Researcher: A methionine on a helix of our target, a HotDog domain-containing protein from Eurotiales, sits right against the starting minibinder.

The target sequence: MPQSSAYEESRPSRTMHPTASSVHMAIGSLSGPTMIPTDPYFFVKSDETCHLIGMCYVGSNLCGHPGFVHGGLLFTLFDDAFARCASNVFSSRIGMTANLDISFRNPSSPDRVYIYRSEVVKKEGRKAWIAGEIRCLNPFTTEEMLRRQESTNAEVSVEENQGTLVAEAKALFVEPRDVTSMVPLYPKVKTS

The starting binder, 63 residues long: MKEEKIKAVEDAMKVYIKLLREIEKNNPGDPPPPPGSPDYYIERILARKLQMLRLIKRILKSS

Structure prediction before any mutation:
């Protein structure tokens, strides 16, 4: 398997215009101690798949039915992650959601770390097809977290696979023909 | 650089570990902290942030 590409870390608070981030639903409006209390982490590969890993903590004030994270929140995480993937395969770095189809697989607990993955499956001209999944990670107690700090950590794929697959999605993103009045929101992945 | 990003994550982890240990020191009961107290909610958020930072560190080291 080629080892030519690596993940580039991206933090929205450092890479987005402050005006855009403050009104952005995923990065601004949903930010808060009981919602998404921290700036999400993103890692994006520099190859044509633009494989993305996103992580955030989802708090208790993002539920639909009591005890379950609202499906619309999961939709918002997909749409944001997919837009970041799409932006890296269009020369304008702007892609708009044309379709987003989500399948909810298992219950989504609040107060958990969520890890989500997306990648460009196919690109043709101004169209990019993107797919992804979201998993809810198992929580650790404070004692467990402090103890694990002193030991070799498991690989991300192991902890991720032990989590619950809560949703999968597919999307079509389209690069607009006229982008002269638009501002790219997401950082360009290095191609070195 | 990759090493600079890993160091930044490790430094953040040290801060969260210190805060969690301080909460433990200030709440010696069982369960510490008491459910419903401010430290109860802070502890939960800090533990999840630490869990996330550990995974981030693994990604950075493997890439």
């Amino acid at each position: 398997m080629p080892q030519s590409s690596a993940y580039e870390e991206s933090r929205p608070s450092r890479t987005m215009h402050p005006t855009a981030s403050s009104v952005h639903m995923a990065i601004g409006s949903l930010s808060g101690p009981t919602m998404i209390p921290t700036d999400p982490y993103f890692f994006v590969k520099s190859d044509e798949t633009c494989h993305l890993i996103g992580m955030c903590y989802v708090g208790s004030n993002l539920c639909g039915h009591p005890g379950f994270v609202h499906g619309g929140l999961l939709f918002t995480l997909f749409d944001d992650a997919f837009a970041r993937c799409a932006s890296n395969v269009f020369s304008s770095r702007i892609g708009m959601t044309a379709n987003l189809d989500i399948s909810f697989r298992n219950p989504s607990s609040p107060d958990r770390v969520y890890i989500y993955r997306s990648e460009v499956v196919k690109k043709e001209g101004r169209k990019a097809w993107i797919a992804g999944e979201i998993r809810c990670l198992n929580p650790f107690t404070t004692e467990e977290m402090l103890r694990r700090q002193e030991s070799t950590n498991a690989e991300v794929s192991v902890e991720e696979n032990q989590g619950t697959l809560v949703a999968e999605a597919k999307a079509l993103f389209v690069e607009p023909r006229d982008v002269t009045s638009m501002v790219p929101l997401y950082p360009k992945v290095k191609t070195s | 650089m990759k090493e600079e990003k890993i160091k930044a994550v490790e430094d953040a982890m040290k801060v969260y570990i210190k805060l969690l240990r301080e909460i433990e020191k200030n709440n010696p009961g069982d369960p510490p902290p008491p459910p419903g107290s401010p430290d109860y909610y802070i502890e939960r958020i800090l533990a999840r942030k630490l869990q996330m930072l550990r995974l981030i560190k693994r990604i950075l080291k493997s890439s």

How do they meet?

Modeller: That residue is target Met145, and both binder helices approach the stretch around it. Binder helix 2 continues across target strands carrying Tyr41, Phe43, Ile53 and Met55. Every structure here is computed, and every verdict on binding is inferred from those structures, with nothing measured. Each round is compared with the reference, the best design so far.

Researcher: Round one is R21K/M52W. What happens?

Modeller: Binder Arg21, on helix 1, rests against target Leu146, while Met52, on helix 2, nestles among target Tyr41, Met55, Cys56 and Val113. The pair is expected to reduce affinity and is dropped. No reliable binding arrangement emerges. A rigid tryptophan may not fit where flexible methionine does, though either mutation could be responsible.

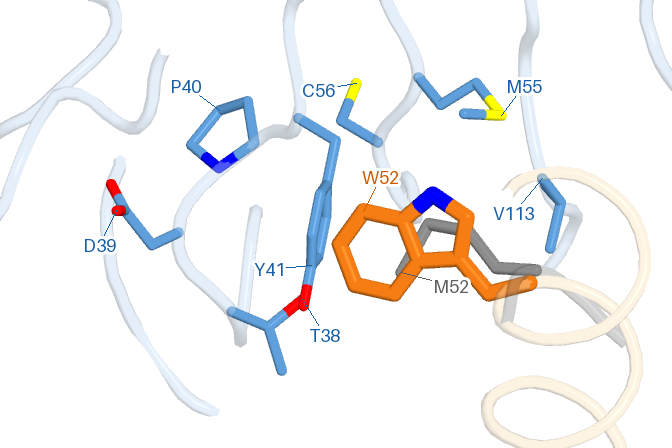
M52W amid target Tyr41, Met55, Cys56 and Val113, with the old side chain gray, the new one orange and target residues blue. Here and below, any dashes link polar atoms that lie close in one sampled model; only those that persist from model to model count as bonds in the text.

Researcher: And R48L?

Modeller: Binder Arg48, on helix 2, lies against target Tyr57 and Pro139 and hydrogen-bonds to the backbone of Asp111 and Phe140. Leucine is expected to reduce affinity, so the start remains the reference. The binder's placement becomes uncertain, perhaps because this spot suits a polar side chain.

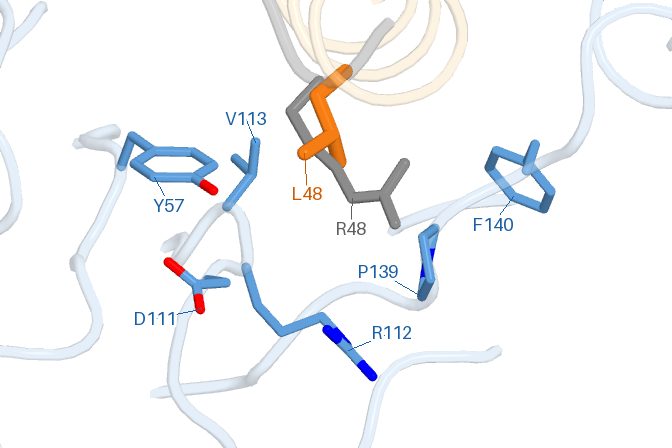
R48L near target Tyr57, Asp111, Pro139 and Phe140.

Researcher: What about A47L/R54Q?

Modeller: Both are on binder helix 2. Ala47 only grazes target Phe140, Thr142 and Met145, and Arg54 touches Met145 near the similarly charged target Arg148. Together the mutations are expected to enhance affinity greatly, and this becomes the reference. Leu47 fits against target Thr141, Thr142 and Met145, Gln54 retains Met145, and binder Leu20 now reaches it too. Filling a gap and relieving repulsion are both plausible, and their shares cannot be separated.

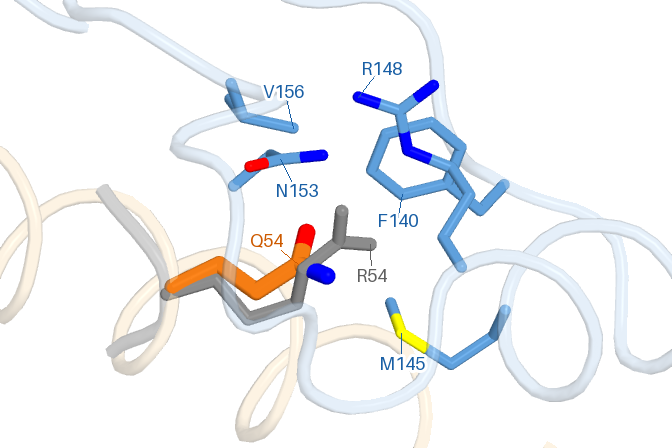
R54Q beside target Met145 and Arg148.

Researcher: How does A8E fare?

Modeller: Binder Ala8, on helix 1, has no consistent partner on the target. Predicted affinity stays about level, so alanine remains. Glutamate finds no lasting partner either. The binder shifts, its Arg48 gaining a salt bridge to target Asp111 while its Leu20 leaves target Met145 and Leu146, changes that may offset each other.

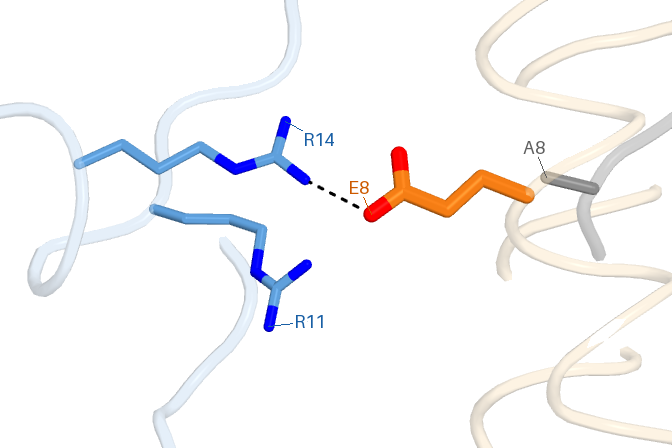
A8E with target Arg11 and Arg14.

Researcher: What does I59Y do?

Modeller: Binder Ile59, late in helix 2, contacts target Tyr7, Phe43 and Ile53. Tyrosine is expected to leave affinity much the same and is not adopted. It keeps Phe43 and Ile53, exchanges Tyr7 for target Met55 and hydrogen-bonds to target Arg117, while binder Ile56 loses Phe43. A ring evidently fits the model, but the cost of taking its hydroxyl out of water may cancel any gain.

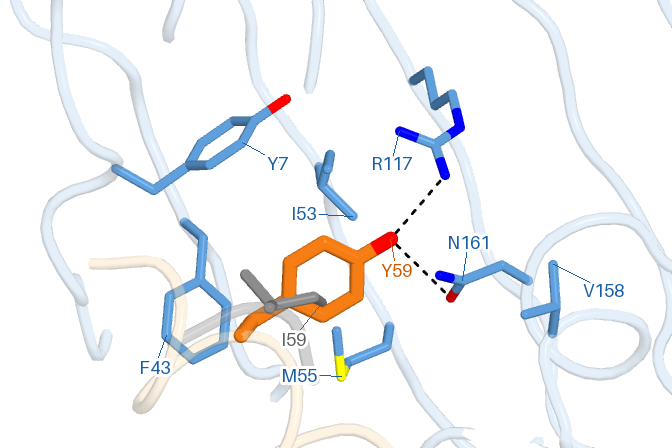
I59Y among target Phe43, Ile53, Met55 and Arg117.

Researcher: And L20P/L50E?

Modeller: Binder Leu20, on helix 1, covers target Thr142, Met145 and Leu146, and Leu50, on helix 2, also meets Met145. This pair is expected to reduce affinity sharply and is discarded. The complex has no dependable geometry. Proline tends to break helices, and glutamate puts a charge beside a nonpolar side chain, so either could do the damage.

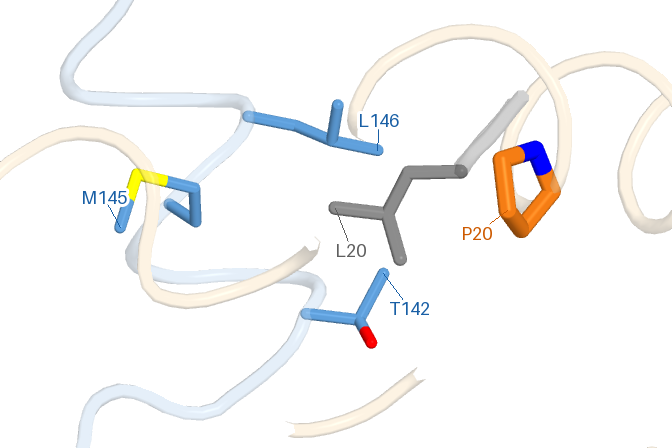
L20P, overlaid on the earlier design's pose, by target Thr142, Met145 and Leu146.

Researcher: What comes of L47S/R58M?

Modeller: Binder Leu47 sits against target Thr141, Thr142 and Met145, and Arg58, further along helix 2, against target Val156. Affinity is expected to fall steeply, so the reference stands. Met58 preserves the Val156 contact, but Ser47 merely skims target Phe140 and Met145, and binder Leu20 and Gln54 both lose Met145. That points to the missing leucine bulk, without isolating it.

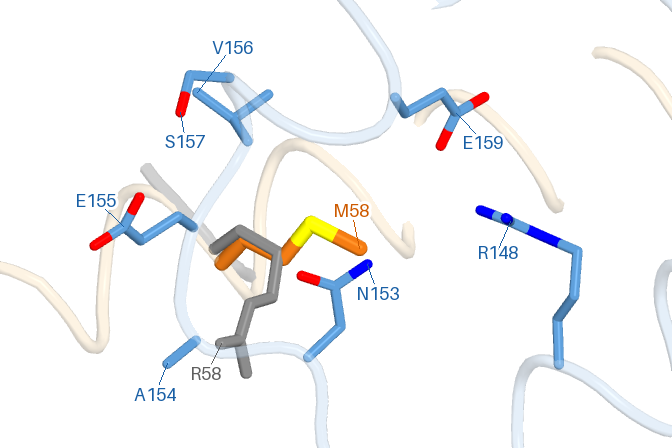
R58M near target Asn153, Val156 and Glu159.

Researcher: Next is R48N/I59V.

Modeller: In this reference, binder Arg48 leans on target Pro37 and Tyr57, and Ile59 on target Tyr7, Phe43 and Ile53. The combination is expected to reduce affinity and is left behind. Asn48 holds only Tyr57. Val59 has the same partners as isoleucine but, being smaller, may fill the space less well.

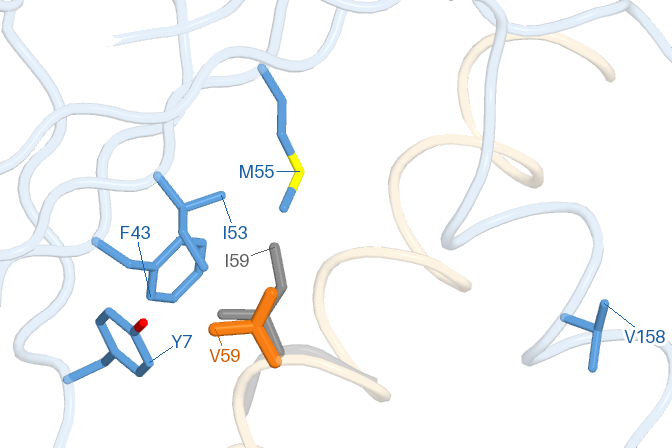
I59V among target Tyr7, Phe43 and Ile53.

Researcher: And with a different partner, R48N/I56A?

Modeller: Binder Arg48 again starts on target Pro37 and Tyr57, and Ile56, on helix 2, touches target Tyr41 and Phe43. No real change in affinity is expected, and neither mutation is kept. Asn48 holds Tyr57, Ala56 still reaches both rings, and binder Arg58 gains a salt bridge to target Glu159. Polar asparagine thus seems tolerable at 48, which casts suspicion on valine in the previous round.

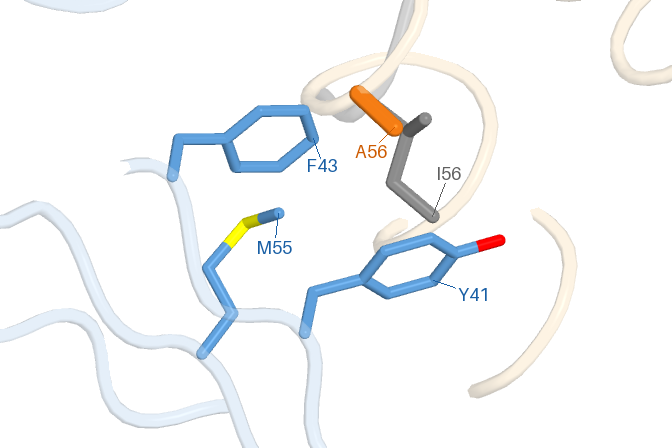
I56A facing target Tyr41, Phe43 and Met55.

Researcher: How about E43H/L47Y?

Modeller: Binder Glu43, on helix 2, hydrogen-bonds to target Thr142, which binder Leu47 also touches, along with Thr141 and Met145. These mutations are expected to reduce affinity substantially and are rejected. No trustworthy arrangement is predicted. Tyrosine may be too large for the space leucine fills, though replacing the glutamate could matter too.

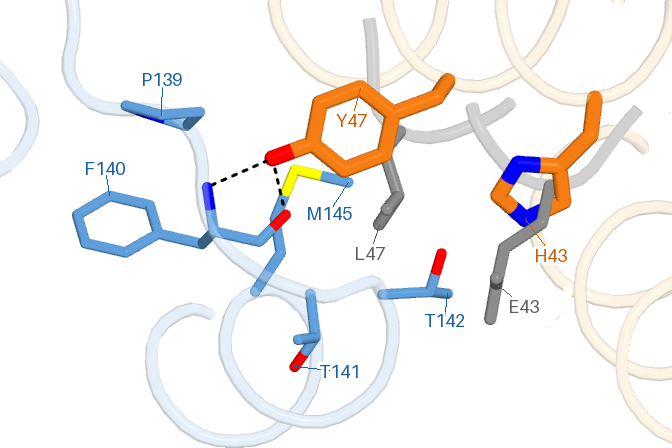
E43H/L47Y by target Thr141, Thr142 and Met145.

Researcher: What happens with I17F?

Modeller: Binder Ile17, on helix 1, touches target Leu146 and Gln149. Phenylalanine is expected to enhance affinity and joins A47L/R54Q in the reference. The ring contacts target Met145 and Gln149, while binder Arg58 loses target Val156. As a lone mutation it earns the credit, probably because its broad face extends the nonpolar cover over the methionine.

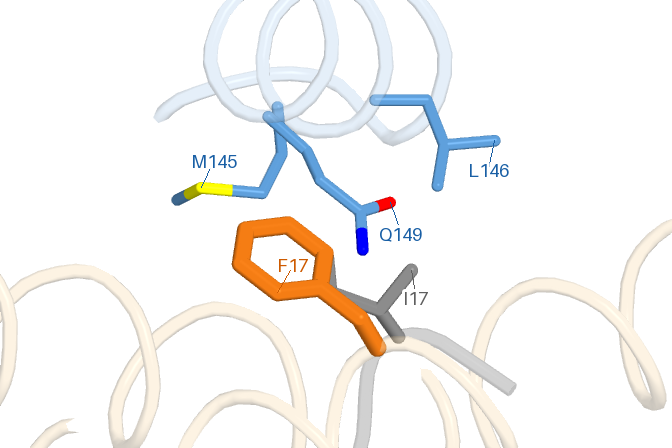
I17F beside target Met145, Leu146 and Gln149.

Researcher: And L60I?

Modeller: Binder Leu60, near the end of helix 2, rests on target Phe43. Expected affinity hardly moves, so leucine stays. Ile60 only brushes that ring, while binder Ser63 gains a hydrogen bond to the backbone of target Tyr7. This edge of the interface seems to tolerate a change of shape.

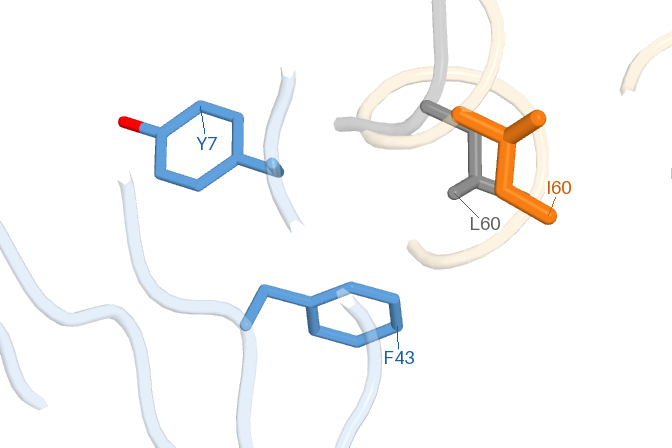
L60I with target Tyr7 and Phe43.

Researcher: What of L50F/Q54S?

Modeller: Binder Leu50 contacts target Met145, and Gln54 by now only lightly meets target Met145 and Arg148. A large reduction in affinity is expected, and the reference is unchanged. The binder cannot be placed with confidence, so contacts offer no explanation. Phenylalanine might crowd the methionine, or serine might weaken the helix.

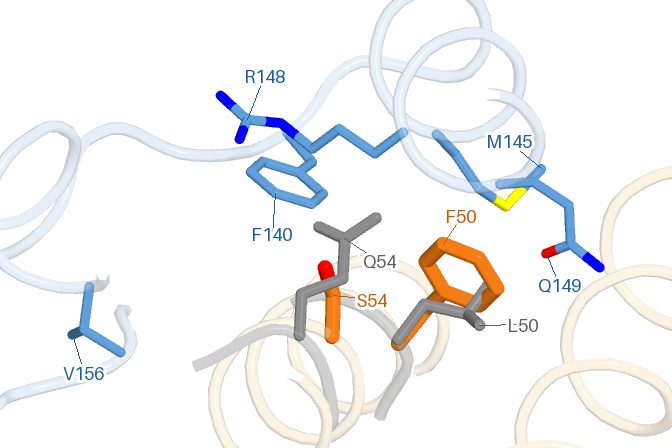
L50F/Q54S around target Phe140, Met145 and Arg148.

Researcher: Then F17E/E43K?

Modeller: Binder Phe17 lies over target Met145 and Gln149, and Glu43 bonds to target Thr142. The pair is expected to reduce affinity heavily and is set aside. Lys43 still makes that hydrogen bond, but Glu17 touches only target Leu146. Binder Leu20, Leu47 and Gln51 lose target Met145, Thr141 and Phe140, respectively. Trading the ring for a charge probably loosens this cluster, although the charge reversal at 43 may contribute.

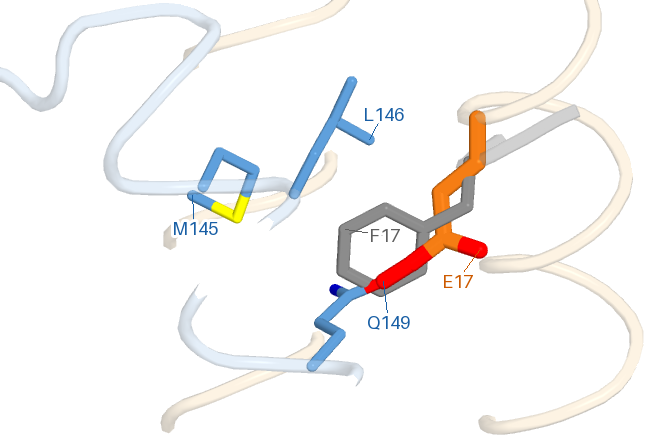
F17E next to target Met145, Leu146 and Gln149.

Researcher: How does K5R/P28G do?

Modeller: Binder Lys5, early in helix 1, scarcely reaches target Glu9, and Pro28, in the connecting loop, makes no regular contact. Affinity is expected to hold about steady, so neither is retained. Gly28 likewise has no regular partner. Arg5 forms a salt bridge with Glu9 but also approaches target Arg11, so attraction and repulsion may balance.

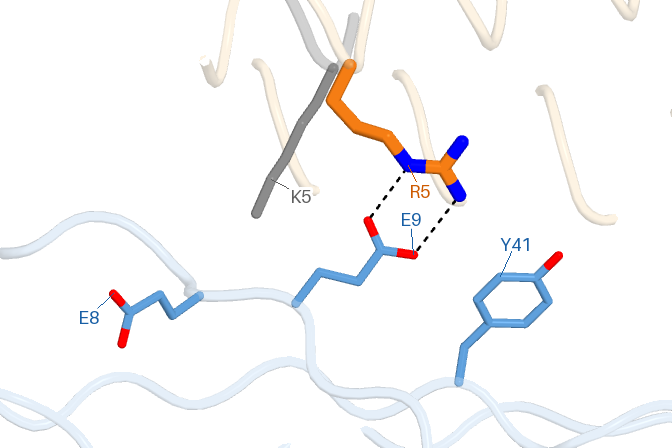
K5R near target Glu8, Glu9 and Tyr41.

Researcher: And K5R/I59F?

Modeller: Binder Lys5 is again just within reach of target Glu9, and Ile59 sits against target Tyr7, Phe43 and Ile53. This combination is expected to enhance affinity, and both mutations enter the reference. Arg5 repeats its mixed charge contacts, and Phe59 settles against target Phe43, Ile53 and Ile115. Binder Lys2 and Gln51 gain hydrogen bonds to the target's Tyr7 backbone and Glu159, respectively, and Phe17 adds target Leu146. Since K5R/P28G changes little, Phe59 is the likelier cause, perhaps supplying a ring without tyrosine's hydroxyl, but it is not isolated.

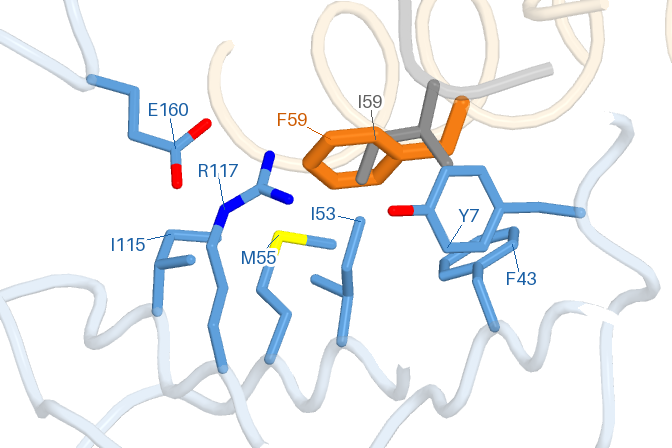
I59F among target Phe43, Ile53 and Ile115.

Researcher: What about I56A by itself?

Modeller: Binder Ile56 now touches target Tyr41, Phe43 and Met55. Alanine is expected to make little difference to affinity, and isoleucine stays. Ala56 keeps only Tyr41, and binder Leu60 picks up target Glu9. As with R48N/I56A, bulk here appears dispensable.

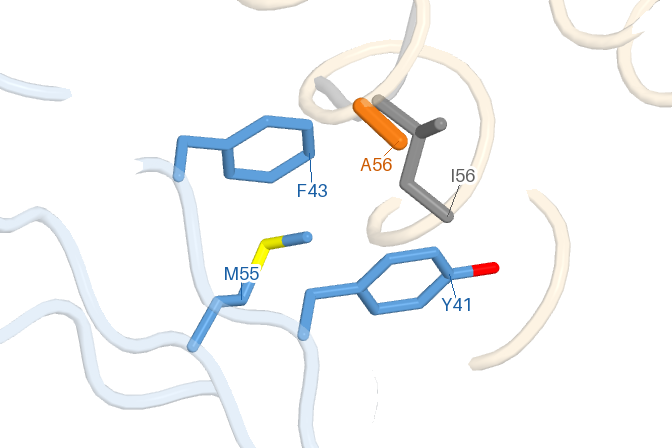
I56A alongside target Tyr41, Phe43 and Met55.

Researcher: Which design is best overall?

Modeller: The one carrying K5R/I17F/A47L/R54Q/I59F. Together these mutations are expected to enhance affinity greatly over the start, and the interface is predicted with confidence.

Its sequence: MKEERIKAVEDAMKVYFKLLREIEKNNPGDPPPPPGSPDYYIERILLRKLQMLQLIKRFLKSS

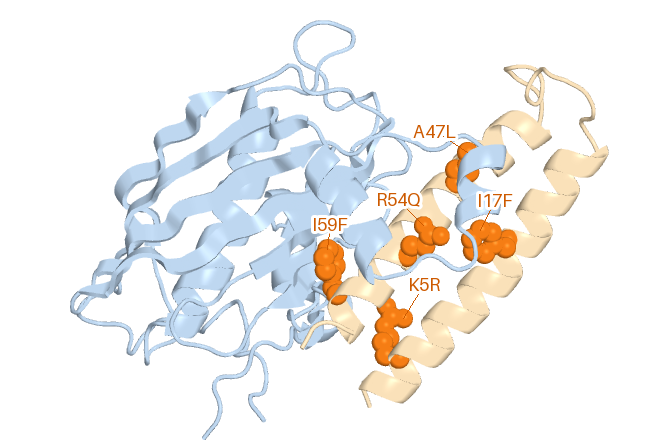
The final complex, with the target pale blue, the binder pale orange and side chains that differ from the start as orange spheres.

Researcher: So what does this target want from a binder?

Modeller: The predictions favor a fitted nonpolar cover around target Met145, made of binder Phe17 and leucines at 20, 47 and 50, with neutral Gln54 near target Arg148. On the target's strands they favor binder Phe59 against Phe43, Ile53 and Ile115, and keep flexible Met52 beside Tyr41 and Val113. Between these patches, binder position 48 seems to prefer a polar side chain. Binder Gln51 supplies hydrogen bonds there, though no round tests it, while positions 8, 56 and 60 tolerate the substitutions tried.

The predictions disfavor leucine at binder position 48. From paired mutations, and so less certainly, they also argue against glutamate at 17 or 50, proline at 20, shrinking 47 or 59, and large rings at 47, 50 or 52. Added bulk appears to help only where the target leaves room for it.